The target is the RNA polymerase sigma-70 region 4 domain-containing protein from Weissella.

Target sequence: MAISKIFYEYFSGRYSINLKLCDITLNRLNISDATASVYNELKELINRQSETIETTLKVFPKDNQDIITKSYGKDKLTADALAKMYNTTPNHINKVRQKFTQSYKKNGGDVTSHHDILAKLH

Starting nanobody, numbered sequentially along the chain: EVQLVESGGGLVQAGESLRLSCAASGSISSINNMGWYRQPPGKQREGVAAISSSDLIQYAESVKGRFAISKANAKNTVYLQMNSLRPEDTAVYYCKVFVGSNIYWGQGTQVTVSS

This is the structural model for those sequences.
Amino acid sequence: MAISKIFYEYFSGRYSINLKLCDITLNRLNISDATASVYNELKELINRQSETIETTLKVFPKDNQDIITKSYGKDKLTADALAKMYNTTPNHINKVRQKFTQSYKKNGGDVTSHHDILAKLH
Amino acid sequence: EVQLVESGGGLVQAGESLRLSCAASGSISSINNMGWYRQPPGKQREGVAAISSSDLIQYAESVKGRFAISKANAKNTVYLQMNSLRPEDTAVYYCKVFVGSNIYWGQGTQVTVSS
């Protein structure tokens, strides 16, 4: 899984939805222990990835935090659009995105796919 | 290395109340979900109530309006308030706790409701 997909899912709010779905599933009275173990693992993965994203983001300059959030948020603003907003170049915007990805990795960011966890259900 | 201790069971008359407690101890990293299950005599274990870390609550239809689940996070404890008890509530009651990705079960506490 590309690391950018993790960022798209986190900043678009999909991780928050997925956490709610994990809680609903884990709260089913007749859930098997095997299924519950997989959903607990998924919940823990989402929380680890989310925490690393936030700790990585916090150390960026405020404008770069906004660039990252808007790059991967619901609107998925392009480098061209963000360059206009910040009176800069698309190349600068892409370098901010690349620096964020590198910093996530350097901070030990988990790159495990949620699909690979859920595949354990079969 | 996580231990669950249920308490509060016993023998009561129909219509009376009991409160069950389940305290988790040991190497507790995080508690995700907590719940109560019961095994009536000669029957399969069945779910009674569950509460998530985000306070989502689910009840078995047979106990809705009579039982209330709650938790005290600072004590790593889940409770089951059982009101208006009926003979069919007679069972061994177990707590179930999710600590990280691991699932732990209590040893069970007997609840007997005489008519």

Every structure and every effect on binding described here comes from computational prediction, not from measurement.

What happens when the nanobody's isoleucine 103 is changed to valine? This CDR3 residue rests against the target's Asp33 and Ala36.

Result: The substitution is predicted to be tolerated, and the starting design remains the running best. Valine, one carbon shorter, keeps the contact with Asp33 but lets go of Ala36. The binder's CDR1 meanwhile trades a hydrogen bond to the target's Asn27 for bonds to Asn40 and Glu44, which may help even things out.

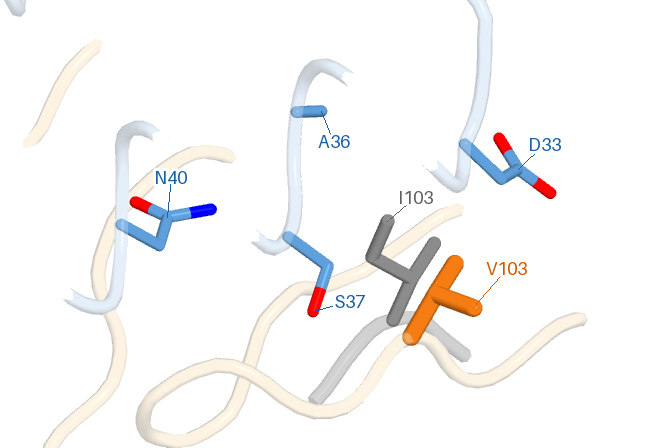
Isoleucine 103 to valine near the target's Asp33 and Ala36, with the old side chain in gray, the new one in orange and target residues in blue. In every panel, a dashed line is a polar contact in that particular model; some don't hold up in repeat predictions, and the text doesn't count them.

How does the design respond to changing leucine 56 to isoleucine? In CDR2, Leu56 lies against the target's Ile24, and its backbone hydrogen-bonds to Asn27.

Result: The calculation shows no real preference, so leucine stays. Isoleucine loses the Ile24 contact but preserves the backbone bond, which suggests that this bit of hydrophobic packing is dispensable.

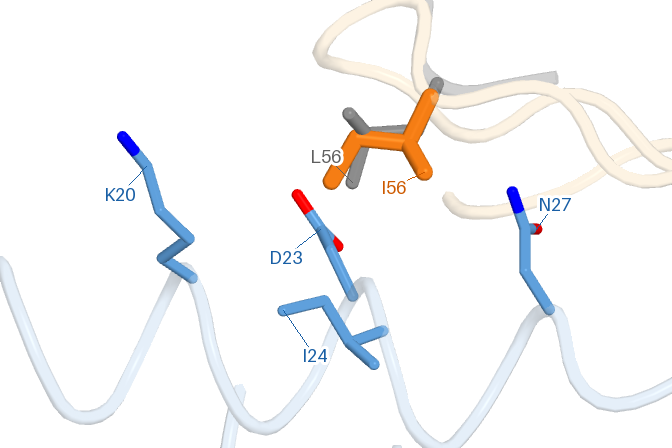
Leucine 56 to isoleucine, with the target's Asp23, Ile24 and Asn27.

What does asparagine 33 to alanine do? The binder's Asn33, in CDR1, touches the target's Leu26 and forms a hydrogen bond with Asn27.

Result: The change is predicted to be damaging and is dropped. The model cannot place this variant reliably, so there are no new contacts to inspect. Alanine lacks an amide, and the likely cost is a polar group able to pair with the target's own asparagines.

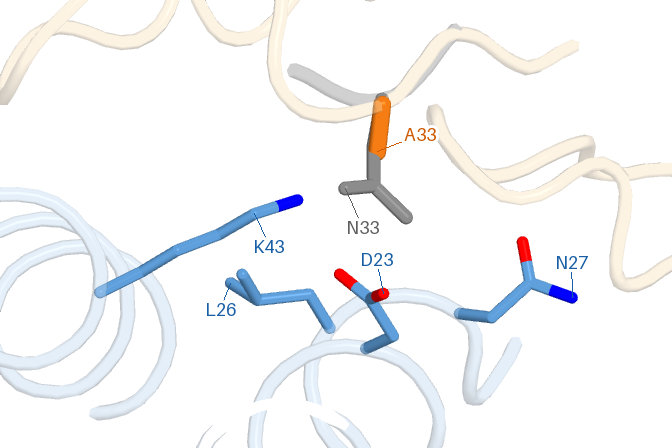
Asparagine 33 to alanine, beside the target's Leu26 and Asn27.

Next, what comes of alanine 50 to tyrosine? The small CDR2 side chain only grazes the target's Asn27 and Leu29.

Result: This is a large predicted loss, with no trustworthy docked structure, and alanine is retained. Light contact need not mean spare room: an aromatic ring probably cannot fit where the nanobody approaches Asn27 so closely.

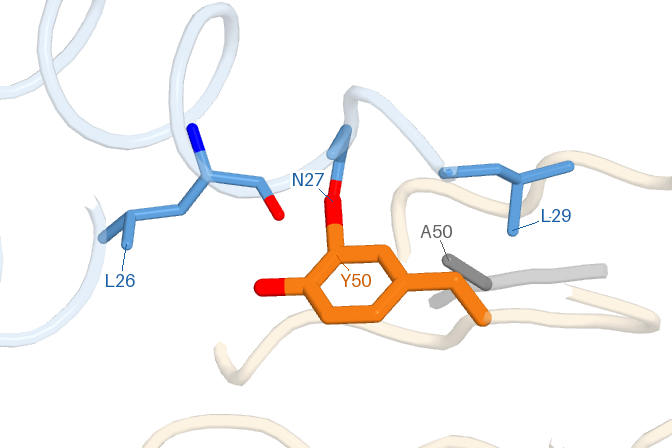
Alanine 50 to tyrosine, with the target's Leu26, Asn27 and Leu29.

And serine 52 to arginine? Ser52, also in CDR2, hydrogen-bonds to the target's Asn27 through its backbone.

Result: Arginine is disfavored by the calculation and is not kept. The binding geometry becomes uncertain. Although the target's Asp23 offers an opposite charge nearby, the long side chain may crowd the helix and push the binder's backbone away from Asn27.

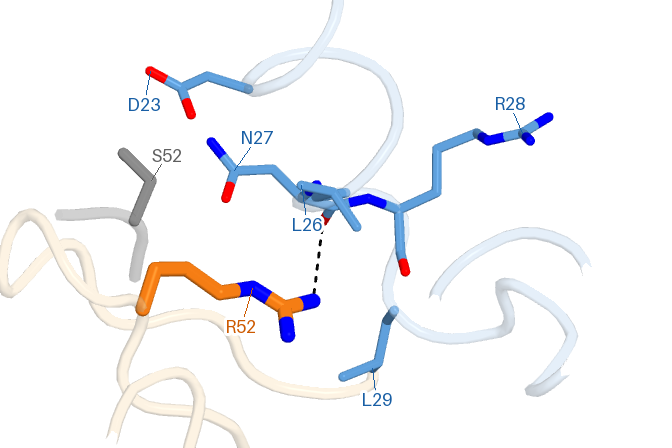
Serine 52 to arginine, near the target's Asp23, Leu26 and Asn27.

What if asparagine 33 to lysine, serine 52 to tyrosine, lysine 96 to glycine and isoleucine 103 to serine arrive together? The binder's Asn33 and Ser52 both bond to the target's Asn27. In CDR3, Lys96 forms a salt bridge with the target's Asp33, while Ile103 touches Asp33 and Ala36.

Result: The modelled interface deteriorates sharply, leaving no dependable pose, and the set is discarded. It adds bulk near Asn27 while removing charge pairing and packing at Asp33. Either could matter, and no single substitution can be blamed.

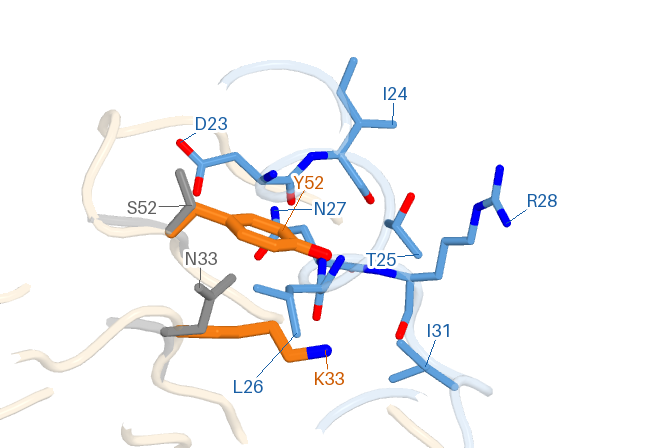
Asparagine 33 to lysine and serine 52 to tyrosine, overlaid on the earlier design's pose near the target's Asp23, Leu26 and Asn27.

How does glutamine 58 to glycine fare? Gln58, at the end of CDR2, leans on Leu29 in a loop of the target.

Result: The predicted effect is neutral, and the running best is unchanged. Glycine gives up Leu29 and only brushes Asn27. Elsewhere, the binder's Ser30 gains a hydrogen bond to the target's Glu44, and Ser101 leaves the target's Asn40. The glutamine side chain appears to contribute little.

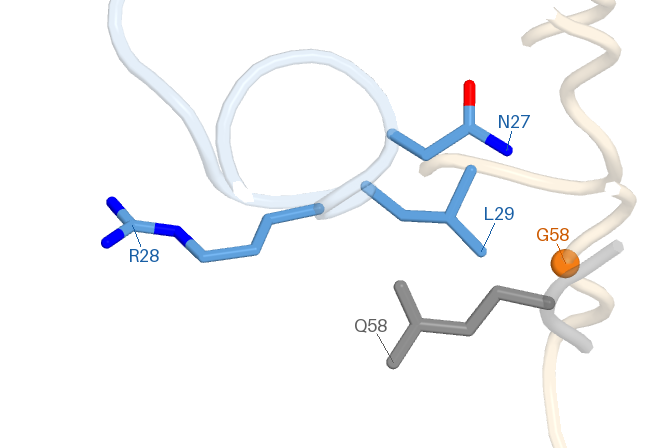
Glutamine 58 to glycine, with the target's Asn27, Arg28 and Leu29.

What about glutamine 58 to proline, replacing the same side chain that touches the target's Leu29?

Result: Proline is predicted to destabilize the complex severely and is rejected, with no reliable placement on the target. Since glycine is tolerated, the lost side chain is an unlikely cause. Proline restricts the backbone and has no amide hydrogen, so it probably distorts the strand supporting CDR2.

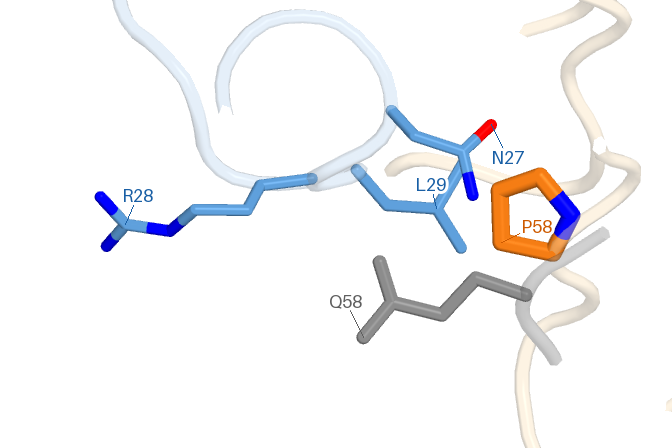
Glutamine 58 to proline, beside the target's Asn27, Arg28 and Leu29.

What follows from changing serine 30 to arginine? In the running best, this CDR1 serine makes only faint contact with the target's Glu44.

Result: The substitution is predicted to be advantageous, and the variant becomes the running best. Arg30 forms salt bridges with the target's Glu44 and Glu51 and lies against Asn47, although the binder's Ser101 slips off Asn40. A long, positively charged side chain seems well matched to an acidic stretch that serine can hardly reach.

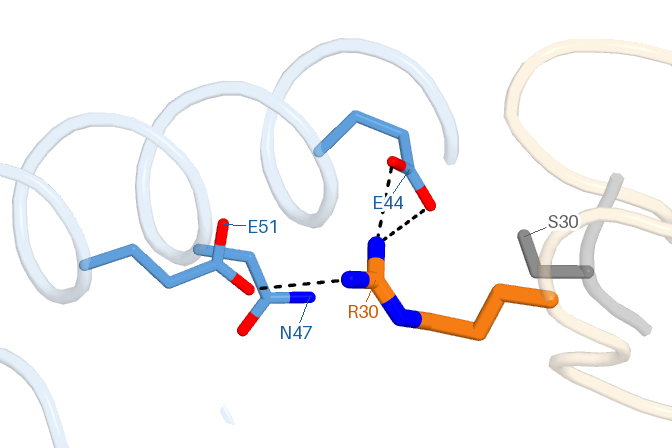
Serine 30 to arginine, with the target's Glu44, Asn47 and Glu51.

With Arg30 in place, what does serine 54 to threonine bring? Ser54, in CDR2, hydrogen-bonds to the target's Asp23.

Result: The modelled interface is about as good as before, so serine stays. Threonine also carries a hydroxyl and keeps the bond to Asp23, with no apparent benefit from its extra methyl group.

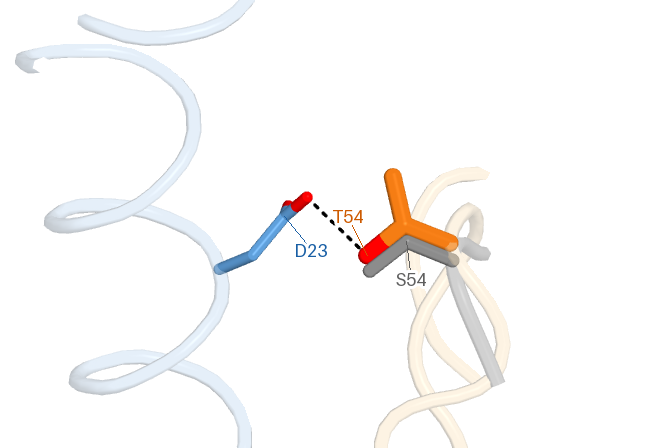
Serine 54 to threonine, next to the target's Asp23.

How does the calculation treat valine 99 to alanine? This CDR3 valine has no persistent contact with the target.

Result: Alanine is predicted to be tolerated, but it is not adopted at this step. It just skims the target's Asn40, and the binder's Arg30 loses its salt bridge to Glu44 without an evident penalty. A side chain so little involved in the interface can plausibly shrink at little cost.

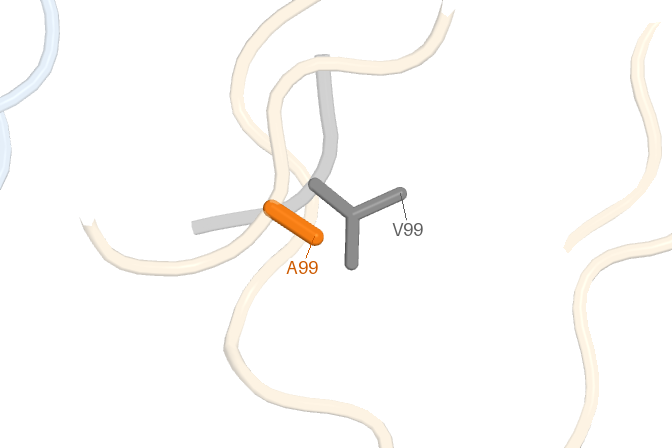
Valine 99 to alanine, with no target residue close enough to be drawn.

What is the effect of serine 52 to glycine? In the running best, Ser52 sits against the target's Asp23.

Result: There is no clear predicted gain or loss, and serine is kept. The Gly52 backbone bonds to the target's Asn27, and the neighboring Ser53 and Ser54 gain hydrogen bonds to Asp23. The framework residue Tyr37 loses its bond to the backbone of the target's Leu29. Taken with the arginine result, this suggests that position 52 mainly needs to be small.

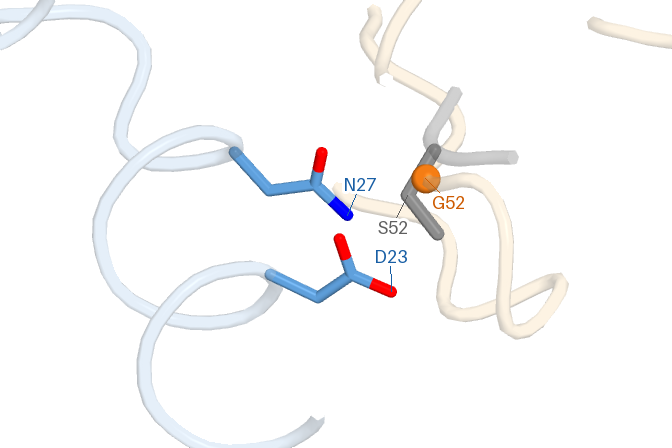
Serine 52 to glycine, with the target's Asp23 and Asn27.

Back in CDR3, what does isoleucine 103 to histidine do? Ile103 still touches the target's Asp33 and Ala36.

Result: The modelled interface deteriorates, and histidine is set aside. It hydrogen-bonds to Asp33 and packs against it, but leaves Ala36. The binder's Ser101 gains contact with the target's Asn40 and Glu41, while Phe98 loses Leu26 and Tyr37 loses its bond to Leu29. A polar ring may suit this spot less well than an aliphatic side chain, even with a new hydrogen bond.

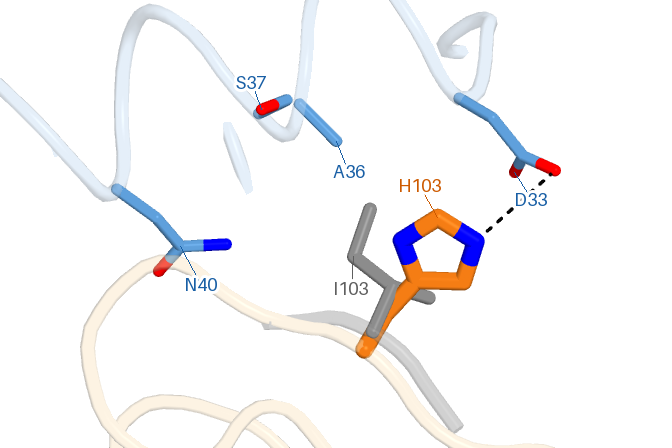
Isoleucine 103 to histidine, near the target's Asp33, Ala36 and Ser37.

And isoleucine 103 to leucine, at that same site against the target's Asp33 and Ala36?

Result: Leucine is predicted to stabilize the complex and joins Arg30 in the running best. It packs against Asp33, while the binder's Phe98 picks up the target's Ser37 and the binder's Asn33 bonds to Lys43. The Ala36 contact and the Tyr37 bond disappear here too, so those losses alone cannot explain the histidine result. Leucine's different branching may let CDR3 settle better, though the contacts give no clear explanation.

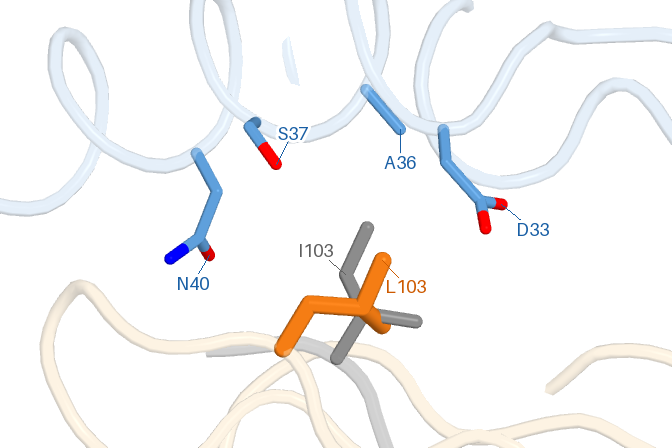
Isoleucine 103 to leucine, near the target's Asp33, Ala36 and Ser37.

What happens with serine 29 to glycine, isoleucine 51 to tyrosine, glutamine 58 to threonine and valine 99 to alanine combined? The binder's Ser29 and Val99 make no lasting target contact. Ile51 grazes the target's Asn27, and Gln58 rests on Leu29.

Result: The combination is favored by the calculation, and all four substitutions are carried forward. Thr58 keeps the Leu29 contact and adds a hydrogen bond to Asn27. Tyr51 still only grazes Asn27, and Gly29 and Ala99 remain out of steady contact. The binder's Leu56 now packs on Asn27, and the Asn32 backbone bonds to the target's Lys43. The Arg30 bridge to Glu44 and the Asn33 bond to Lys43 are lost. Closer engagement of Asn27 is a plausible reason for the predicted gain, but this step cannot credit any one substitution.

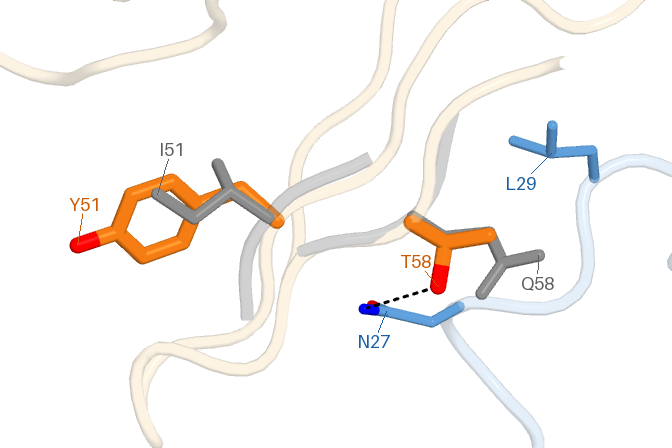
Glutamine 58 to threonine and isoleucine 51 to tyrosine, with the target's Asn27 and Leu29.

How do serine 52 to glutamine and lysine 96 to tyrosine fare as a pair? Ser52 lies against the target's Asp23, and Lys96 makes a salt bridge with the target's Asp33.

Result: The pair is predicted to be highly damaging and is not kept, and the model finds no convincing way to dock it. Glutamine may crowd a position that seems to prefer small residues, while tyrosine removes the positive charge facing Asp33. Their separate effects are unknown.

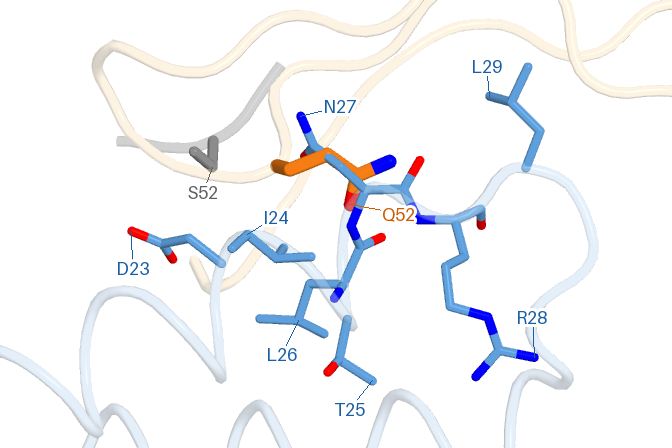
Serine 52 to glutamine, overlaid on the earlier design's pose near the target's Asp23, Leu26 and Asn27.

What comes of phenylalanine 98 to isoleucine together with asparagine 102 to glycine? Both are in CDR3, where Phe98 covers the target's Ala36, Ser37 and Asn40, and Asn102 has no regular target contact.

Result: The modelled interface improves, making this variant the running best. Ile98 packs against the target's Leu26 and Asn40, and Gly102 lightly touches Asn40. The backbone bond to Asn40 moves from the binder's Gly100 to Ala99, the Tyr51 backbone bonds to Asn27, and Arg30 regains Glu44. The Ser52 contact with Asp23 and the Asn32 backbone bond to Lys43 are lost. A smaller hydrophobic side chain and a more flexible loop may fit the helices better, although neither substitution is tested alone.

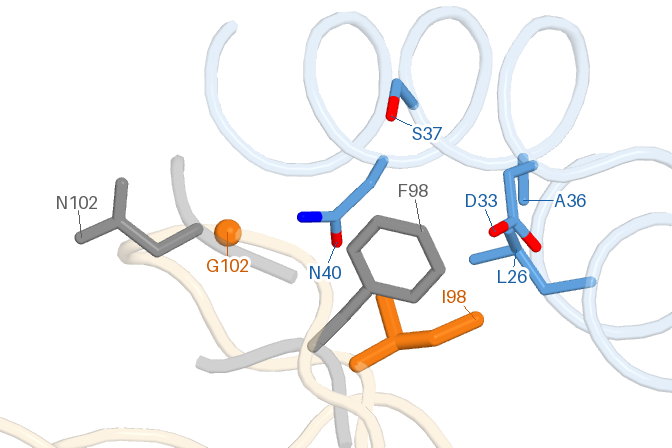
Phenylalanine 98 to isoleucine and asparagine 102 to glycine, with the target's Leu26, Ala36 and Asn40.

That variant is the best overall. It carries Gly29, Arg30, Tyr51, Thr58, Ile98, Ala99, Gly102 and Leu103, and the calculation favors it by a wide margin over the start, with a confidently predicted interface.

Final nanobody sequence: EVQLVESGGGLVQAGESLRLSCAASGSIGRINNMGWYRQPPGKQREGVAAYSSSDLITYAESVKGRFAISKANAKNTVYLQMNSLRPEDTAVYYCKVIAGSGLYWGQGTQVTVSS

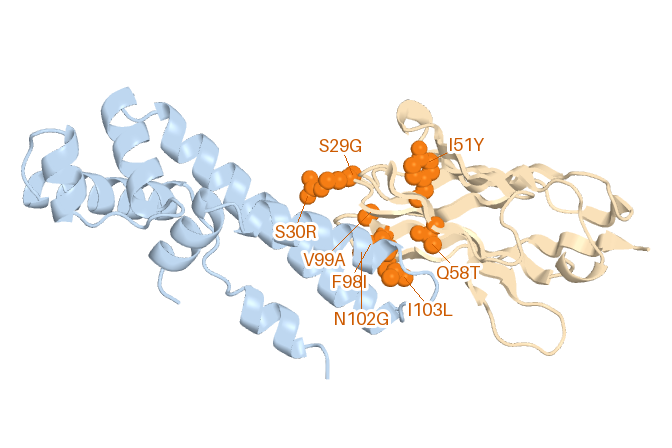
The whole final complex, with the target in pale blue, the binder in pale orange and the side chains that differ from the start as orange spheres.

The predictions favor a binder that surrounds the target's Asn27 with hydrogen bonds, here from the binder's Asn33 and Thr58 and the backbone of residues 51, 52 and 56. That close approach seems to need small side chains at positions 50 and 52. A hydroxyl at 54 pairs with the target's Asp23, and Ser53 bonds to Lys43. At position 30, arginine is favored, reaching the acidic patch around the target's Glu44.

In CDR3, the predictions favor aliphatic side chains: leucine at 103 against the target's Asp33 and Ala36, and isoleucine at 98, accompanied by Gly102, against Leu26 and Asn40. The framework helps too, with Trp105 bonding to the target's Asp33 and Tyr37 to the Leu29 backbone. Keeping Lys96 is prudent, though it is only replaced in combinations and its salt bridge is not among the final contacts. The calculation argues against bulky residues at 50 or 52, alanine at 33, proline at 58 and histidine at 103.